# Mutating a minibinder against a LuxR family regulator

The target is a LuxR family transcriptional regulator from Paenibacillaceae, and the sequence used may represent a single domain of it.

Target sequence: MYVIDLMPLNDVEIQKMSPVIQSFSYRYQFTQRESEILTLIAIFGLTNREIAEHCVIAEKTVKNHVANVMRKLDIRSTRMLLSLLFKHIVSFNETRPATN

The site is mostly helical. Target residues M17, V20, A42, I43, F44, L82, L85, F86 and I89 form a hydrophobic surface, bordered by charged E13, R79 and K87 and by a loop carrying G45 and T47. The binder is an 89-residue minibinder that meets this surface mainly through its first two helices.

Starting binder sequence: MSEPKLFFALIFRVVSLGGEDVADILALMTEAYFALKRGEITIEEYEKYLKELEELREKHKNEPPAFKEALEKAIEMSRKLIEELKAKQ

Here is the predicted structure of the unmutated complex.
């Protein structure tokens, strides 16, 4: 595996994303577990099985949480999930000054 | 940082700096990247998305260094993933 210097994009950069993810979760009324599963899908790209292993729950339970997230967003695919999240990021940034 | 987390962080930075003009294609690219890693699409299908990302780089070559740097790193990660998968064939 070729590793380009990854130090500029560390956990601090992910923490800068946290307010926008929290805002997204509040807007669509996600439970804490739904927000965690959203993060594992959107940021980490995990399969349902990988999420089940991470959370120590049944894969069927993961599928139910994903279905609830999809229903709350009124979408039918994870592609649309990312589309809505990214549009939320743009909207969120338009209402806040840029910070360094 | 895990490779998927890094890719998302790079794309997040590009979206944050590029706004609405880049949001839709970057959402498609992010899902395609993860789909390729999961084996849900082929390398050939992914190369179409990578071409779109490279065209975005050229369209936005006058953007600030932070935008260009993050976008270039995301393109490099995409190429690296393709090379890794071809080596397994």
């Amino acid at each position: 595996m070729y590793v380009i210097d990854l130090m500029p994009l560390n956990d601090v950069e992910i923490q800068k994303m946290s307010p926008v993810i929290q805002s997204f979760s509040y807007r669509y009324q996600f439970t804490q577990r739904e927000s965690e599963i959203l993060t594992l899908i959107a940021i980490f790209g995990l399969t349902n099985r990988e999420i089940a292993e991470h959370c120590v729950i049944a894969e069927k339970t993961v599928k139910n949480h994903v279905a609830n997230v999809m229903r709350k967003l009124d979408i039918r695919s994870t592609r649309m999930l990312l589309s809505l999240l990214f549009k939320h990021i743009v909207s969120f940034n338009e209402t806040r000054p840029a910070t360094n | 940082m895990s490779e998927p987390k890094l890719f998302f962080a790079l794309i997040f930075r590009v979206v944050s700096l590029g706004g609405e003009d880049v949001a839709d294609i970057l959402a498609l690219m992010t899902e395609a990247y993860f789909a390729l890693k999961r084996g849900e699409i082929t390398i050939e299908e992914y190369e179409k998305y990578l071409k779109e990302l490279e065209e975005l780089r050229e369209k936005h070559k006058n953007e600030p260094p932070a935008f260009k740097e993050a976008l270039e790193k995301a393109i490099e990660m995409s190429r690296k993933l393709i090379e890794e998968l071809k080596a397994k064939q």

Binder helix 1 lays F8, I11, F12 and V15 against the hydrophobic surface, and helix 2 adds L26, A27, T30 and F34. All structures and outcomes here come from prediction rather than measurement. Each trial mutates the best binder so far, called the incumbent, and a variant replaces it only by ranking higher.

Trial 1. E76A leaves the ranking essentially unchanged, and the starting design remains the incumbent. Position 76 lies in binder helix 4, where neither glutamate nor alanine makes a lasting contact with the target. Elsewhere, binder R13 comes near the like charge of target K16, at no evident net cost.

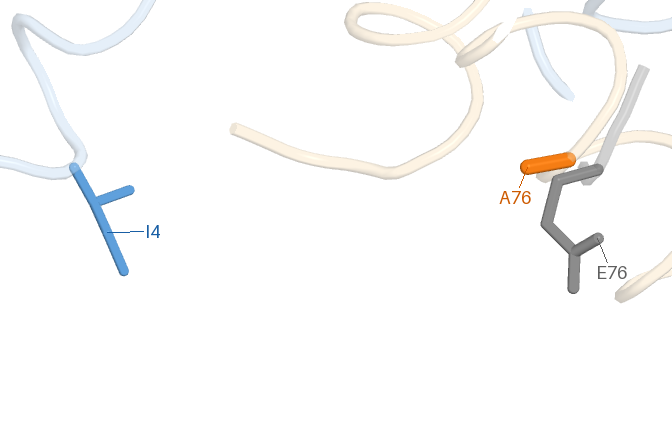
E76A is shown with target I4, with the old side chain in gray, the new one in orange and the target in blue. Dashes in these pictures mark polar contacts in a single prediction; the description keeps to bonds found in a majority of the models.

Trial 2. E84P ranks far lower and is discarded. Binder E84, also in helix 4, has no steady contact with the target, yet the variant cannot be placed on the site with confidence. Proline lacks the amide hydrogen that a helix needs, so the damage probably arises through the binder's fold.

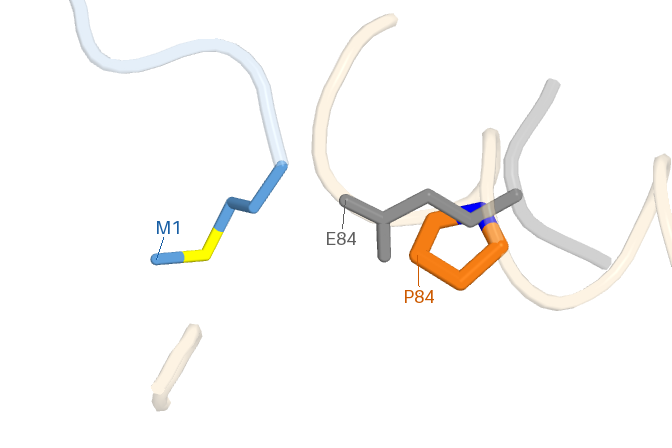
E84P is overlaid on the earlier design's pose, with target M1 drawn.

Trial 3. With F34Y, computed binding goes up, and the variant becomes the incumbent. The phenylalanine in binder helix 2 rests against target I43, F44 and G45. Tyrosine lies against target A42 and G45 and forms hydrogen bonds to the backbone of A42 and I43, while binder M1 loses contact with target N10. The hydroxyl is the likely source of the gain, since it engages polar main-chain groups that a plain phenyl ring can only cover.

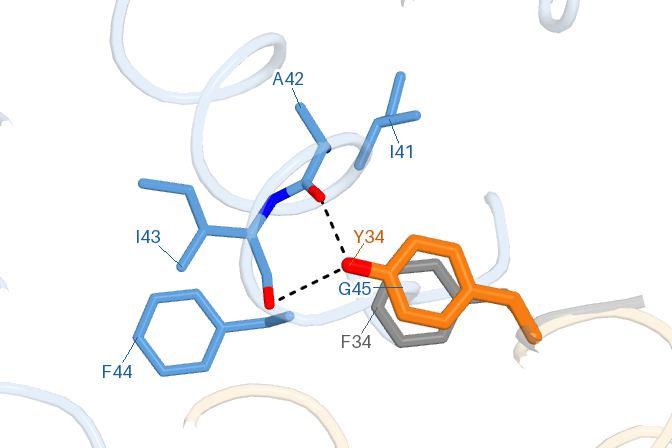
F34Y is shown with target I41, A42, I43, F44 and G45.

Trial 4. E31D is computed to be strongly unfavorable and is not kept. Binder E31, in helix 2, lies against target R79, whereas the aspartate variant has no reliable bound arrangement. The charge is conserved and the side chain is shorter by one methylene. Reach may matter in these particular surroundings, but the contacts do not explain so large a drop.

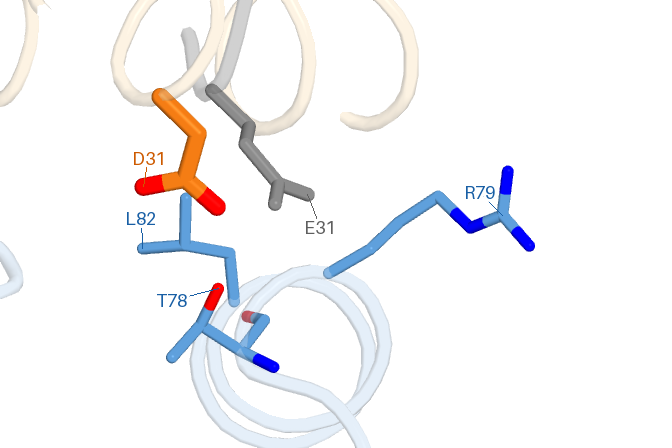
E31D is overlaid on the earlier design's pose, with target T78, R79 and L82.

Trial 5. T30D sends computed binding sharply down, so threonine stays. Binder T30 sits in helix 2 against target L82, and with aspartate there the model no longer settles on a complex. Threonine offers leucine a methyl group, while a carboxylate would presumably have to shed water with no compensating partner.

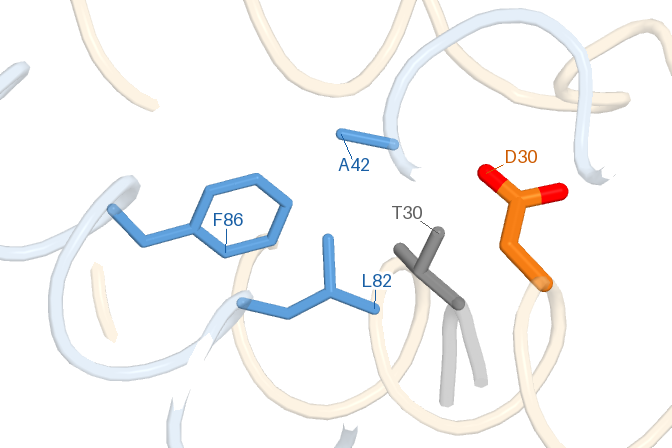
T30D is placed on the earlier design's pose among target A42, L82 and F86.

Trial 6. Y34I ranks much lower, and tyrosine is retained. Binder Y34 both covers target A42 and G45 and bonds to the backbone of A42 and I43. The isoleucine variant has no dependable placement. Its shorter, branched side chain has neither ring nor hydroxyl, so it probably sacrifices packing and hydrogen bonding together.

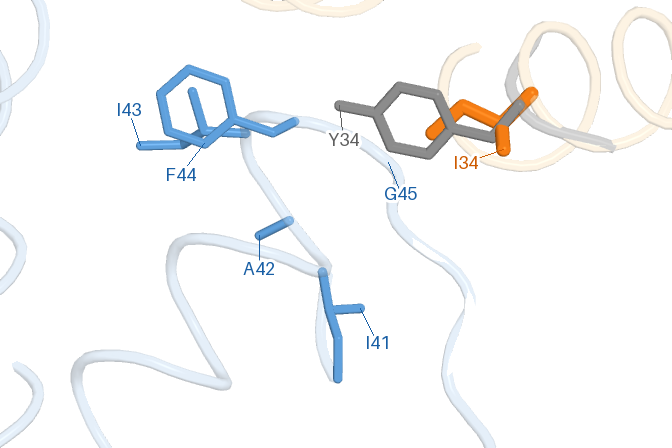
Y34I is shown beside the target segment from I41 to G45.

Trial 7. K5A is computed to be favorable and joins F34Y in the incumbent. The lysine in binder helix 1 touches target I14 and F44. Alanine keeps only the F44 contact, and binder M1 settles against target L9. Lysine's salt bridge to target D11, seen in the starting design, is already absent before this mutation. Replacing a flexible, unpaired charge with a small helix-forming residue may therefore suit this nonpolar patch.

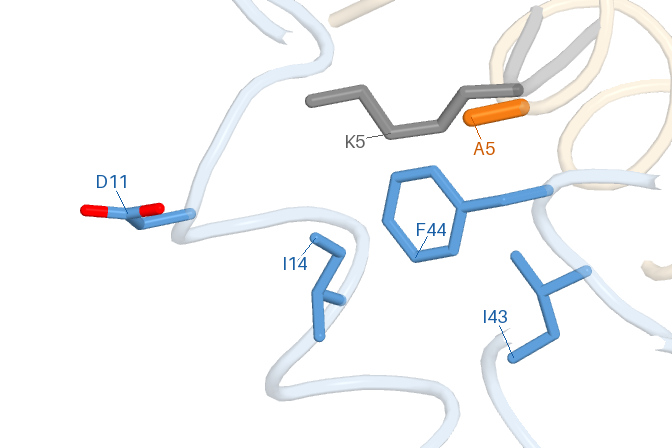
K5A is shown with target D11, I14, I43 and F44.

Trial 8. T30D, now tried with K5A in place, again ranks far lower and is dropped. Binder T30 still leans on target L82, and the variant again yields no trustworthy complex. The repeat supports the inference that a charge is poorly accommodated beside this leucine.

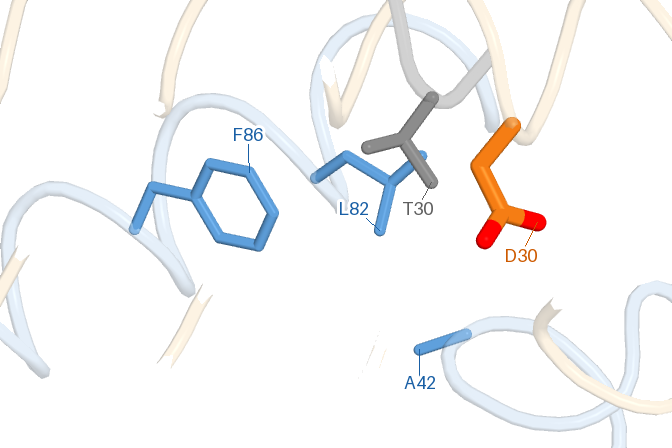
T30D is superimposed on the earlier design's pose, with target A42, L82 and F86.

Trial 9. Under I11Y/R13M/R38Y, computed binding goes down steeply, and none of the mutations is kept. In the incumbent, binder I11 touches target F86, and binder R13 forms a salt bridge with target E13 while lying near target K16. Binder R38 bonds to the backbone of target G45 and rests on T47. The variant's position on the target is uncertain. Crowding at F86, a lost ion pair and a disturbed loop contact are all plausible causes, but the trial cannot separate them.

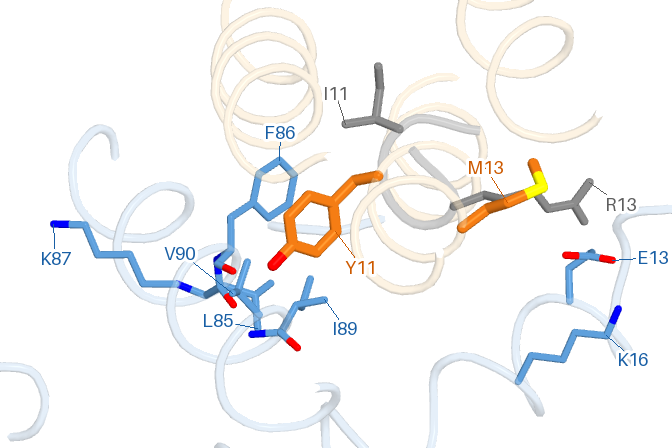
I11Y and R13M are overlaid on the earlier design's pose, with target residues including E13, K16, F86 and I89.

Trial 10. D24Y ranks about level with the incumbent, which stays. The aspartate in binder helix 2 only grazes target S83 and K87, and tyrosine only grazes S83. Neither side chain engages the surface firmly, which may be why so large a chemical change matters so little.

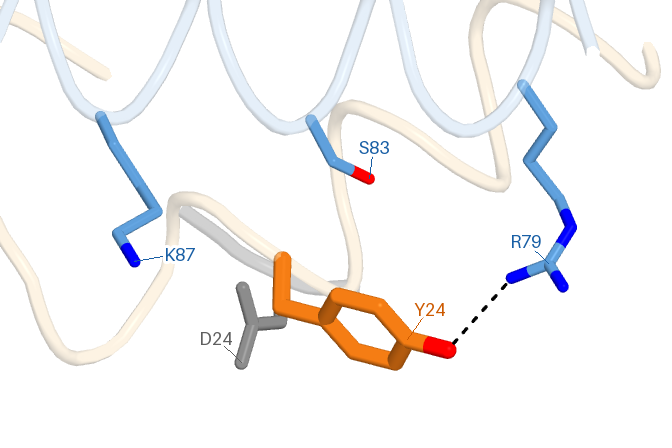
D24Y is shown with target R79, S83 and K87.

Trial 11. A27L is computed to be highly unfavorable and is set aside. The methyl of binder A27, in helix 2, nestles against target L82, S83 and F86. With leucine, no binding geometry is predicted with confidence. The helices seem to approach so closely here that a larger side chain would push them apart.

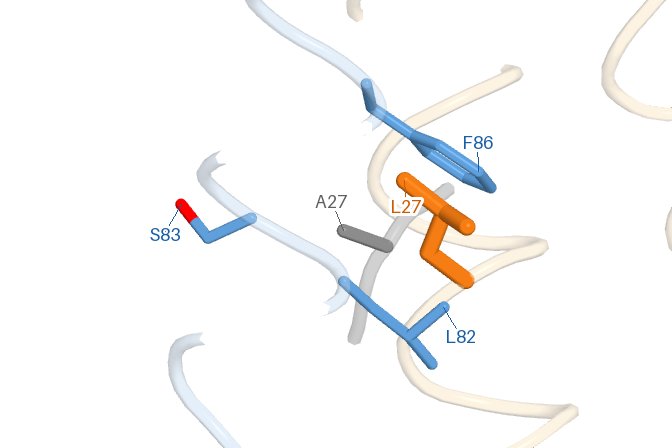
A27L is placed on the earlier design's pose beside target L82, S83 and F86.

Trial 12. A27V also ranks far lower, leaving alanine in place. The fit against target L82, S83 and F86 again gives way to an uncertain complex. Valine adds just two carbons, but it branches next to the backbone and suits a helix less well. Taken with the leucine result, this suggests that space is the main constraint.

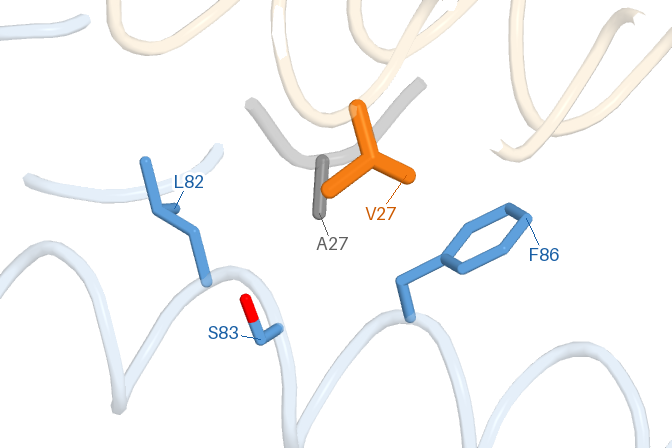
A27V is shown with target L82, S83 and F86.

Trial 13. A23V ranks higher and is carried forward with K5A and F34Y. Alanine at this position in binder helix 2 scarcely reaches target F86 and V90, whereas valine packs against S83, F86 and K87. The added methyl groups appear to fill vacant space beside the target's aromatic ring. Other new contacts may contribute: binder A9 meets target E13, and binder E31 forms a hydrogen bond to the backbone of target R79.

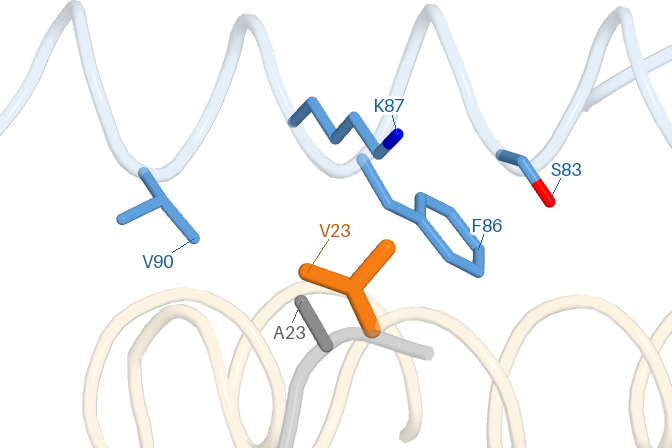
A23V is shown with target S83, F86, K87 and V90.

Trial 14. A9S makes no appreciable difference to computed binding and is not adopted. Both alanine and serine, in binder helix 1, lie against target E13. The hydroxyl gains no hydrogen bond to the target, so the two small residues seem to do the same job.

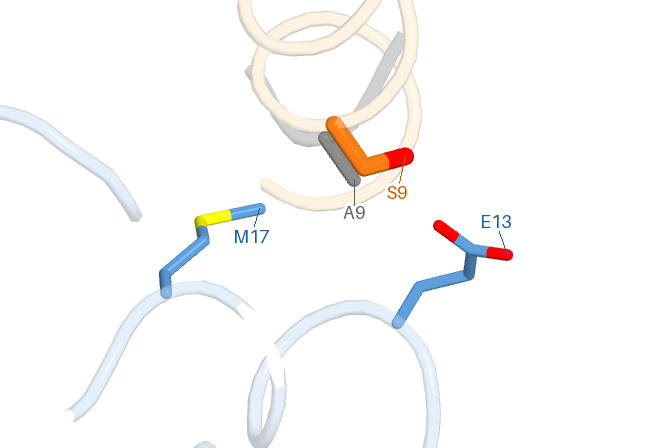
A9S is shown with target E13 and M17.

Trial 15. E31V is computed to be roughly neutral, and the incumbent stands. Valine gives up glutamate's hydrogen bond to the backbone of target R79 but extends the packing from R79 to T78 and L82. Binder R38 also gains contact with target T47, while binder M1 leaves target N10. The gains and losses may cancel, and a negative charge at position 31 is evidently dispensable in this design.

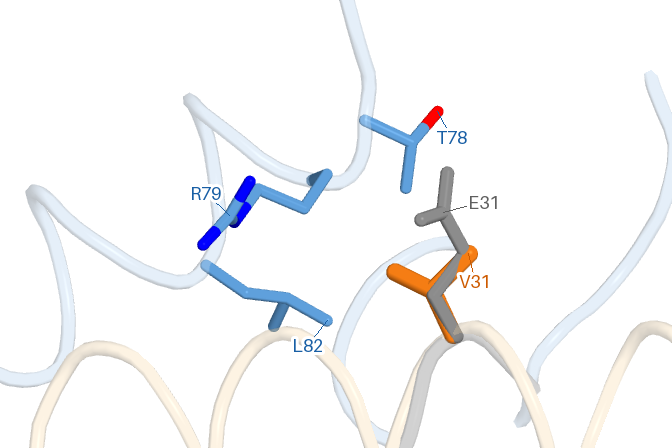
E31V is shown with target T78, R79 and L82.

Trial 16. With P4S the ranking holds steady, so proline remains. Either residue, early in binder helix 1, rests on target F44. Binder R38 picks up target T47, and binder A9 loses target E13. The contact with F44 does not appear to depend on the proline ring.

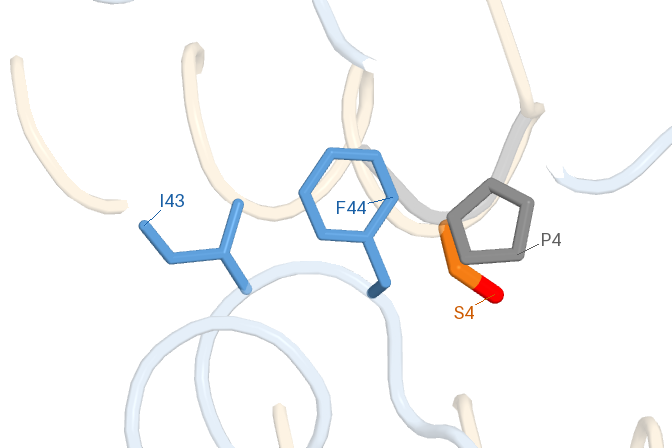
P4S is shown with target I43 and F44.

Trial 17. For D24E/L28G/E31D, computed binding goes up, and all three helix 2 mutations enter the incumbent. Where binder D24 merely brushes target S83, E24 forms salt bridges with target R79 and K87, a hydrogen bond to S83, and another from its own backbone to R79. Binder G28 loses most of leucine's contact with target R79, and binder D31 still touches that arginine but no longer bonds to its backbone. Elsewhere, binder R38 gains target T47 and binder V23 loses target S83. The longer reach of E24 is an attractive explanation, perhaps aided by room that glycine leaves for R79, but no variant isolates it. E31D, strongly unfavorable alone in trial 4, is tolerated here, so its effect appears to depend on the surrounding sequence.

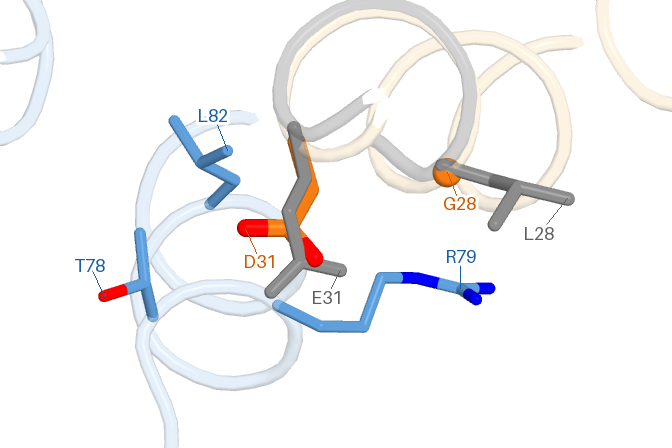
E31D and L28G are shown with target T78, R79 and L82.

Trial 18. S16N/L26W/R38H ranks far lower and is rejected. Binder S16 forms a hydrogen bond to target N93, while asparagine only skims V90 and N93. Binder W26 contacts target F86 as leucine does. Binder H38 preserves the bond to the backbone of target G45 and the contact with T47, and adds L46. Binder V15 also gains target V90, and binder R13 is no longer close to target K16. The lost hydrogen bond or the bulk of tryptophan could be responsible, but most contacts survive, and they do not account for the size of the fall.

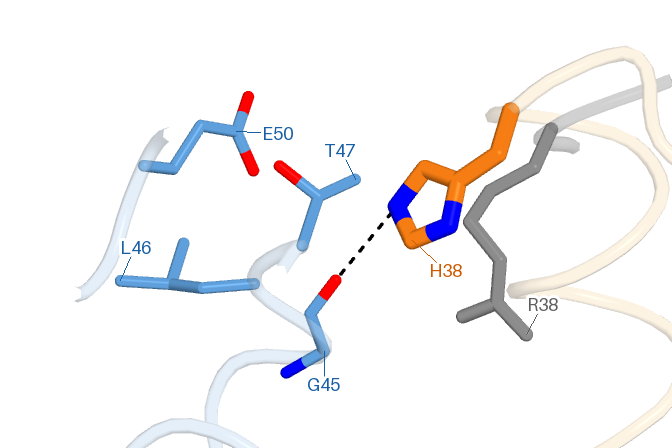
R38H is shown with target G45, L46, T47 and E50.

The best design is the incumbent from trial 17, carrying K5A/A23V/D24E/L28G/E31D/F34Y. It ranks far higher than the starting design, and its interface is predicted with confidence.

Final binder sequence: MSEPALFFALIFRVVSLGGEDVVEILAGMTDAYYALKRGEITIEEYEKYLKELEELREKHKNEPPAFKEALEKAIEMSRKLIEELKAKQ

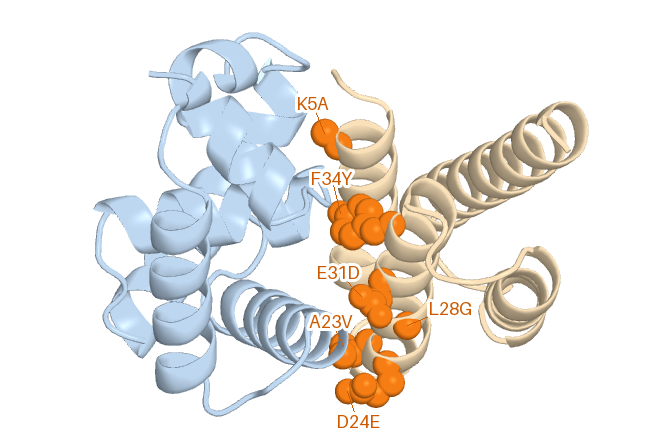
The whole final complex shows the target in pale blue, the binder in pale orange and the side chains that differ from the start as orange spheres.

Against this target, the predictions favor a closely fitted hydrophobic center. Binder F8, I11, V15, V23, L26 and A27 gather around target F86, while binder F8 and F12 cover target M17 and its neighbors. The roles of binder F8, F12 and V15 rest on modelled contacts alone, since they are never mutated. Size preferences are local: valine is favored over alanine at binder position 23, but alanine over valine or leucine at 27. Position 30 favors threonine over aspartate against target L82, and position 5 favors alanine over lysine beside target F44.

Around that center, the predictions favor polar groups that reach a partner. The clearest is tyrosine at binder position 34, bonded to the backbone of target A42 and I43. Glutamate at 24, in company with binder G28 and D31, links target R79, S83 and K87. Binder R13, S16 and R38 engage target E13, N93 and G45, respectively, and are prudent to keep, although they are changed only in combinations. The single substitutions tried at binder positions 4, 9 and 76 make little difference. The changes to avoid, by these predictions, are added bulk at 27, a carboxylate at 30, loss of the aromatic ring at 34, shortening E31 to aspartate on its own, and proline at 84 in helix 4, even though that position has no steady contact with the target.